Client: The target is a short-chain dehydrogenase from Streptomycetaceae.

Target sequence: MAGICADEPLTMLVNNAGVAHYMPLAELPADKARELVHVKVVAPTLLTRAAVAGMQERGEGKIVNVAGMIAFSGPADKSVMPRRAVYAGSLAHLVAMSQTLSAELADTGVQVQALCPGVVATEFHSRQGIDMSVVPRMSADDVVTAGLRGLELGEVVCAPGVEDTGLLDAVFRADLAAFGGQSPELASRYRAG

Starting minibinder: SGAVGVAQLASGKILELEVRPDGSIVLISKIETPFKKPPLLMEDEDYVYVRVDDDTTARIRKR

Consultant: All structures and binding changes here come from a model's predictions for each variant, not from measurements.

Client: What does the replacement L27Q do to the binder?

Consultant: Binding is predicted to stay about the same. Glutamine rests against the target's I4, as leucine does, so this contact seems to tolerate a polar side chain. The starting design remains the running best.

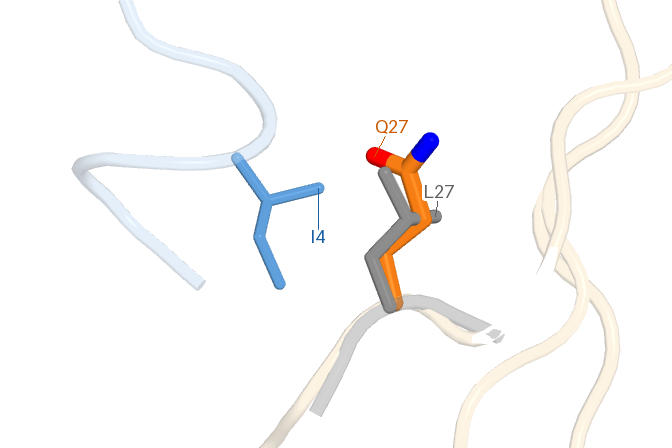
L27Q beside the target's I4, with the old side chain gray, the new one orange and target residues blue. In every panel, a dashed line is a polar contact in that particular model; a bond that most other predictions lack is treated as absent in the text.

Client: How about L9F, L15F and K62Y together?

Consultant: They are predicted to weaken binding. F9 adds the target's P9 to leucine's contacts with C5, E8 and L10, but neither F15 nor Y62 settles against the target. The binder shifts, and its L17 and L27 lose the target's M1 and I4, respectively. Extra bulk may disturb the fit, though no single replacement can be blamed.

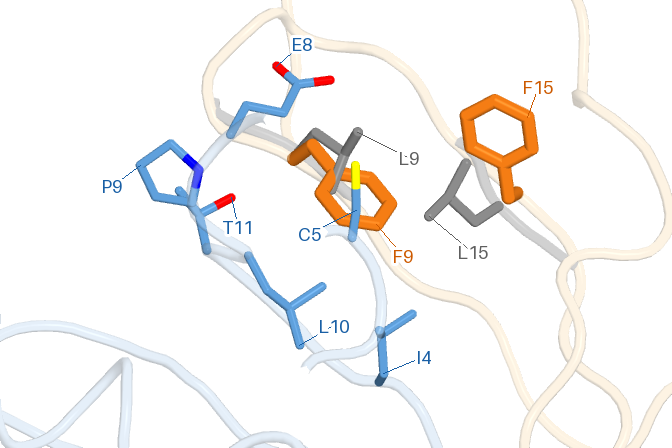
L9F and L15F with target residues I4, C5 and E8 through T11.

Client: And P39L?

Consultant: The predicted effect is positive, making this the running best. Proline only grazes the target's M12 and V14, and leucine has no lasting contact, so direct contacts don't explain the gain. Replacing proline restores a backbone NH and may let the fourth strand settle differently. The binder does move, bringing its L41 against the target's L148.

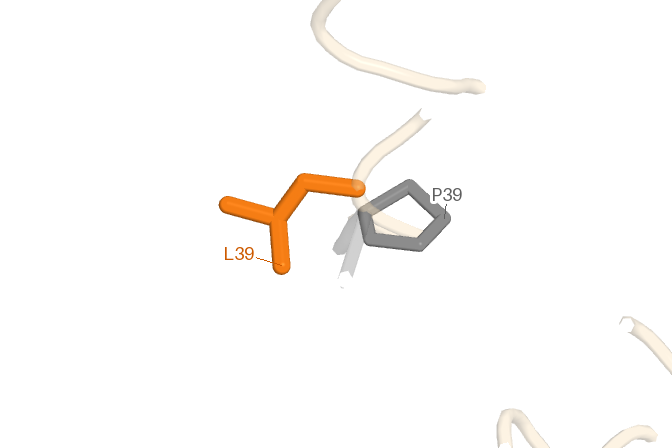
P39L, with the old binder laid onto the new pose.

Client: With L39 in place, what does M42L do?

Consultant: No real change in binding is predicted. Methionine touches the target's V64, L115, V144 and G147, while leucine keeps V144 and otherwise meets V66, A140 and V143. This looks like an even trade of nonpolar contacts, and M42 stays.

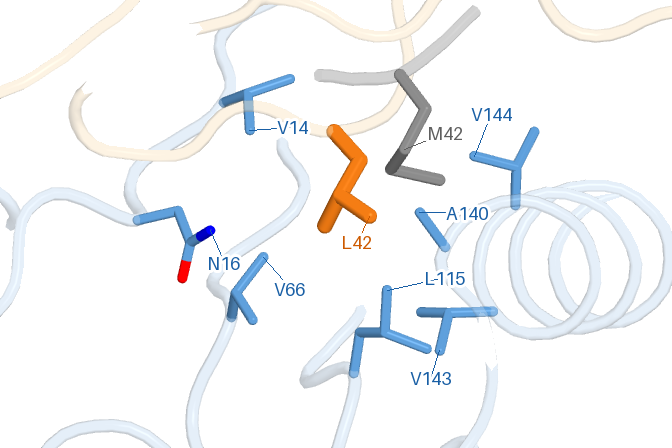
M42L among target residues including V66, L115, A140, V143 and V144.

Client: Suppose M42L comes with V4N and E43F.

Consultant: The predicted effect is again neutral. N4 keeps valine's contact with the target's A43 but loses A17. F43 picks up A17 while retaining glutamate's contacts with V14 and N16, and L42 makes the same trade as before. The running best is unchanged.

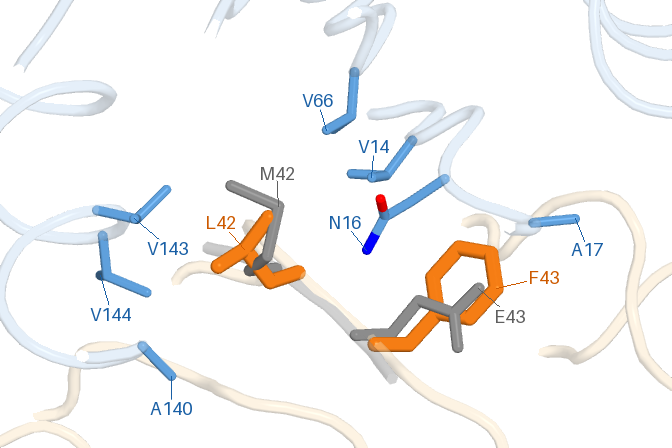
M42L and E43F near the target's V14, N16, A17, V66 and V144, with the old binder laid onto the new pose.

Client: What about V6F, L15F and I25F?

Consultant: This candidate is expected to hurt binding. F6 keeps the backbone hydrogen bond to the target's V14, F15 leans more firmly on I4, and F25 reaches L46 and A50 as well as M1 and L47. Yet the binder shifts, and its L9 and L27 lose the target's C5 and I4, respectively. The rings may gain contacts at their neighbors' expense.

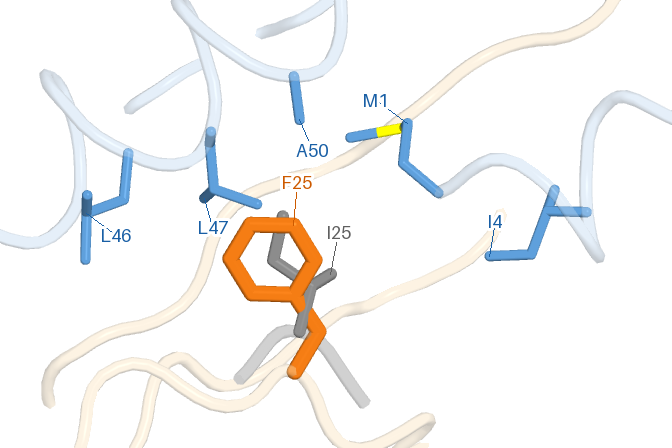
I25F with the target's M1, I4, L46, L47 and A50.

Client: How does V19E fare?

Consultant: It is predicted to weaken binding. Valine nestles among the target's H38, A43, L46 and L47. Glutamate adds a side-chain hydrogen bond to H38 but loses L47. That bond probably cannot repay the cost of putting a charge on a largely nonpolar helix face.

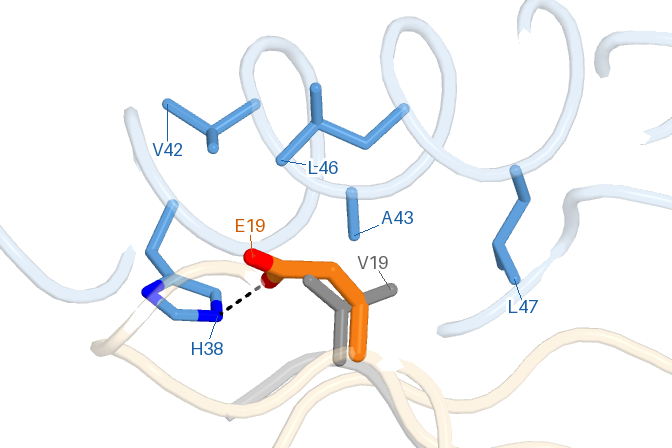
V19E beside the target's H38, A43, L46 and L47.

Client: And V4N, L40F and E43F together?

Consultant: They are expected to help, and all three join L39 in the new running best. L40 touches only the target's M12, whereas F40 lies among V64, V144, G147, L148 and L151, a nonpolar surface well suited to a ring. N4 gains a backbone hydrogen bond with the target's N16, and F43 keeps glutamate's contacts. The earlier neutral candidate with V4N and E43F hints that F40 matters, but it also carried M42L, so the credit stays with the combination.

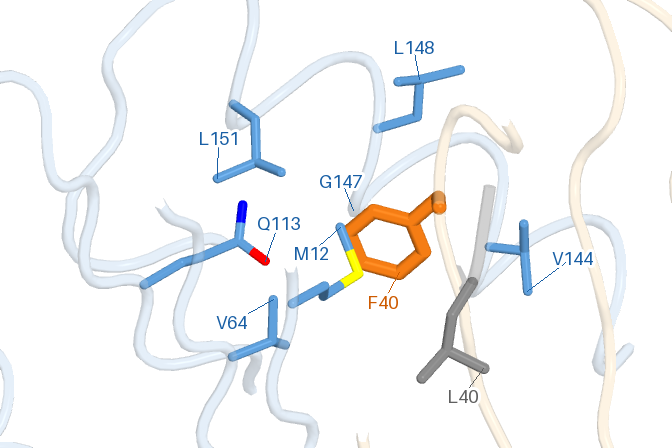
L40F among the target's M12, V64, V144, G147, L148 and L151, with the old binder laid onto the new pose.

Client: From there, what do A7I, L39I and R51K do?

Consultant: Their predicted effect is negative. I7 reaches the target's L13 as well as L10, but I39 loses the contact that L39 now has with L148. K51 touches L148 while giving up arginine's salt bridge to D141, hydrogen bond to T145 and contact with V144. Those losses plausibly outweigh the gains, and the candidate is dropped.

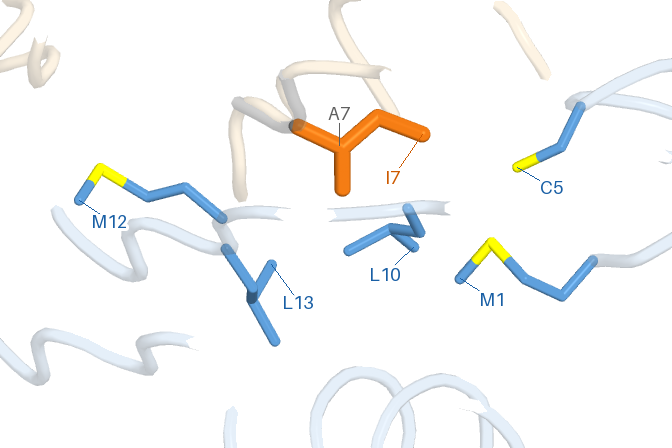
A7I near target residues including L10, M12 and L13.

Client: What happens with L9V?

Consultant: Predicted binding is essentially unchanged. The shorter valine keeps the target's E8 but no longer reaches C5 or L10, suggesting that those contacts are dispensable. L9 stays.

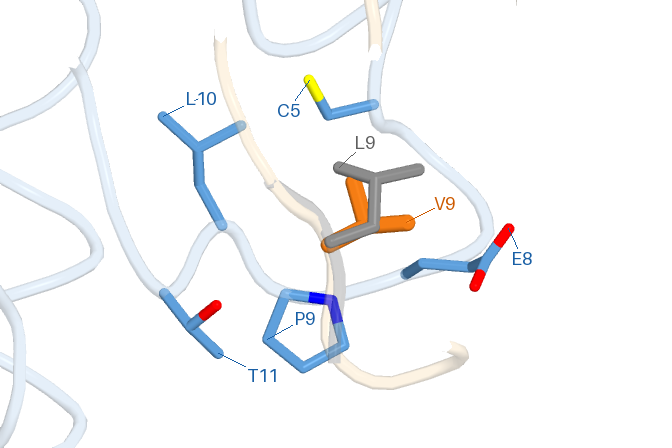
L9V with the target's C5, E8, P9, L10 and T11.

Client: And the charge reversal D55R?

Consultant: It is expected neither to help nor to hurt. Neither side chain at this binder loop position stays in touch with the target, which probably explains the indifference. D55 is retained.

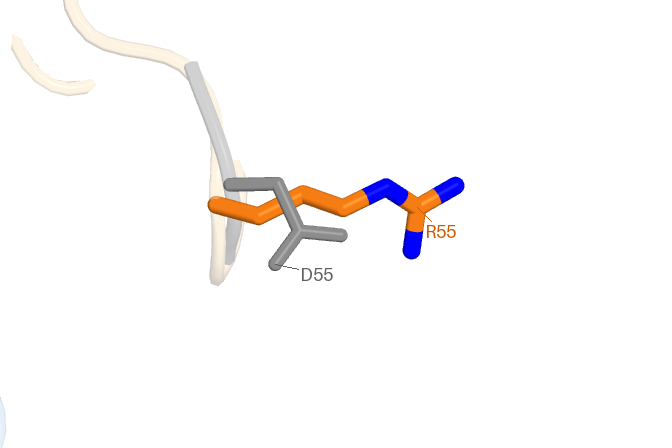
D55R, with no target residue close enough to be drawn.

Client: How about V6P, L9N and S11N?

Consultant: They are predicted to weaken binding sharply, and the model can no longer place the binder reliably. In the running best, V6 pairs with the backbone of the target's V14, L9 touches C5, E8 and L10, and S11 hydrogen-bonds to E8. Proline lacks a backbone NH and could disrupt the strand pairing, but its effect cannot be separated from that of the asparagines.

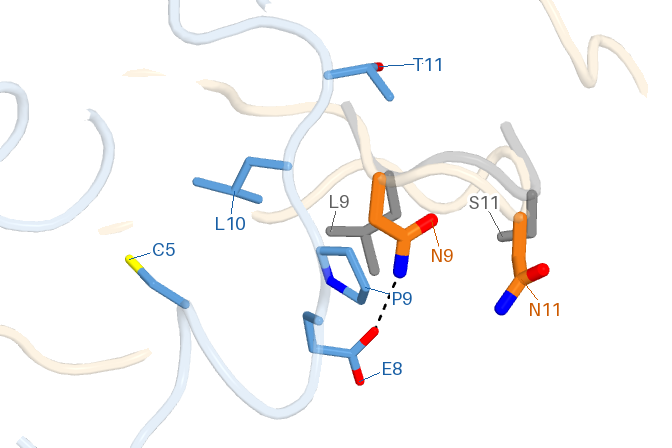
L9N and S11N with target residues C5 and E8 through T11.

Client: What does R51A do?

Consultant: The predicted effect is negative. Alanine touches the target's L148 but loses arginine's links to D141, V144 and T145. This single replacement supports a role for R51 itself. Since lysine also misses those links, arginine's reach and its spread of hydrogen-bond donors probably matter beyond the charge.

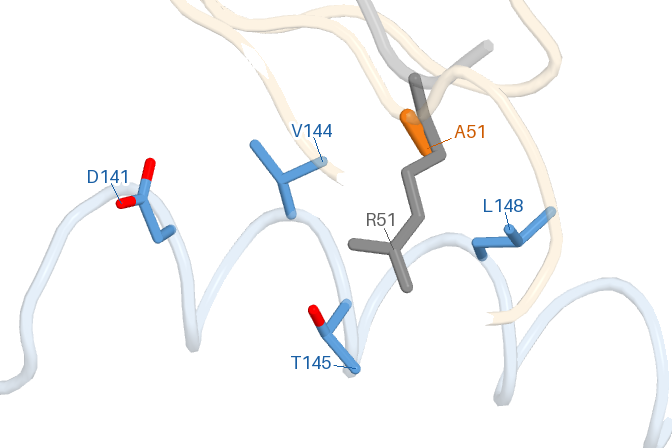
R51A beside the target's D141, V144, T145 and L148.

Client: And S11F, L17R and F43Y?

Consultant: Together they are expected to hurt. F11 loses serine's hydrogen bonds to the target's E8, and R17 loses M1 while holding a charge beside nonpolar L47. Y43 keeps phenylalanine's contacts and adds a hydrogen bond to the backbone of the target's N16, seemingly too little to compensate. The running best stands.

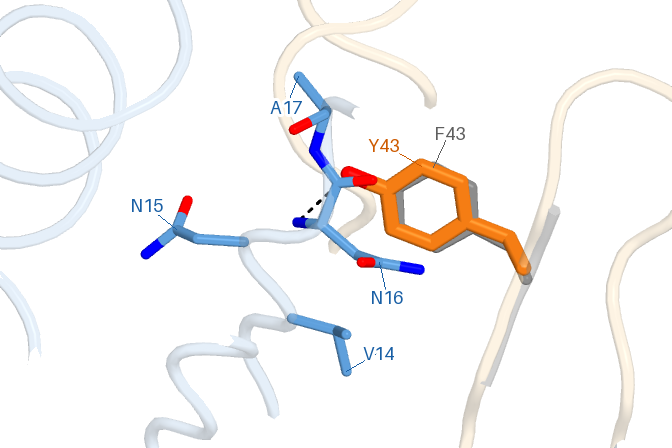
F43Y with target residues V14 through A17.

Client: What about I25L?

Consultant: Binding is predicted to hold level. Leucine lets go of the target's M1 but keeps L47, so either aliphatic shape seems adequate. I25 stays.

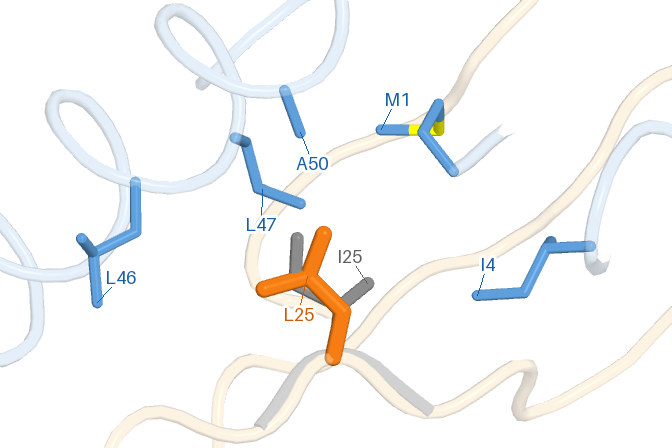
I25L near the target's M1, I4, L46, L47 and A50.

Client: And A10D?

Consultant: The predicted effect is negligible. Aspartate keeps alanine's contact and backbone pairing with the target's P9, loses a backbone hydrogen bond to E8 and gains contact with T11. The preserved pairing may be what counts, and A10 stays.

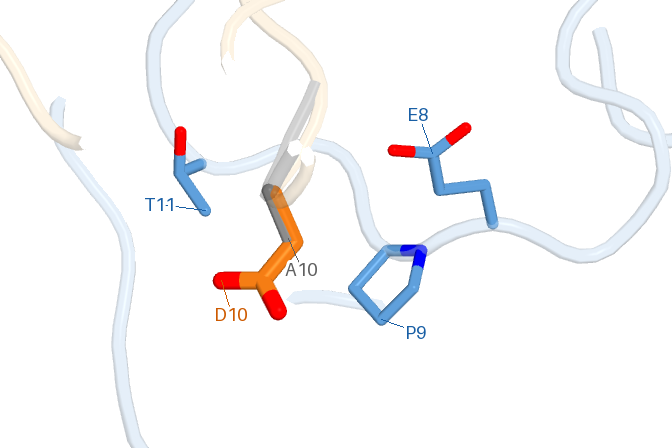
A10D with the target's E8, P9 and T11.

Client: Which design is best overall?

Consultant: The one carrying V4N, P39L, L40F and E43F. It is predicted to bind far more strongly than the starting design, with a confidently modelled interface.

Its sequence: SGANGVAQLASGKILELEVRPDGSIVLISKIETPFKKPLFLMFDEDYVYVRVDDDTTARIRKR

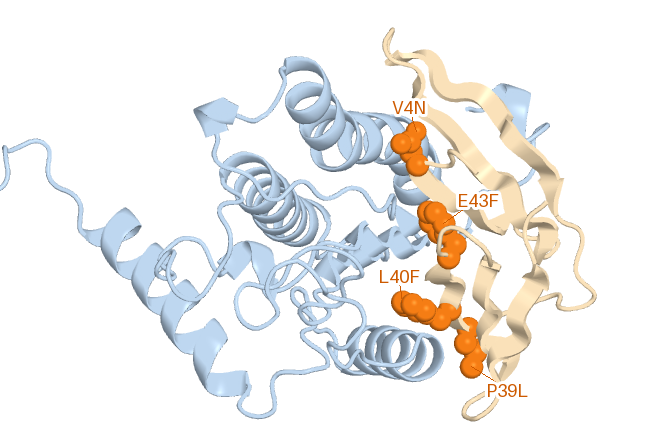
The whole final complex, with the target pale blue, the binder pale orange and side chains that differ from the start as orange spheres.

Client: What does this target want from a binder?

Consultant: The predictions favor a first strand and adjoining loop that pair with the target's backbone from P9 to N16, through binder positions 4, 6, 8 and 10, with a small polar residue at 11 to meet the target's E8.

They also favor nonpolar side chains on two surfaces. The binder's L17, V19 and I25 cover the target's M1, A43, L46 and L47. On the fourth strand, leucine does better than proline at 39, an aromatic at 40 fits around the target's V64, V144 and L148, and methionine or leucine serves at 42. Nearby, binder position 51 prefers arginine, which engages the target's D141 and T145. Binder positions 9, 10, 25, 27 and 55 tolerate the single replacements tried.

The predictions argue against a negative charge at binder position 19 and against trimming R51. Less certainly, since these changes come in groups, they discourage proline in the pairing strand, a charge at 17 and several added rings across the first three strands.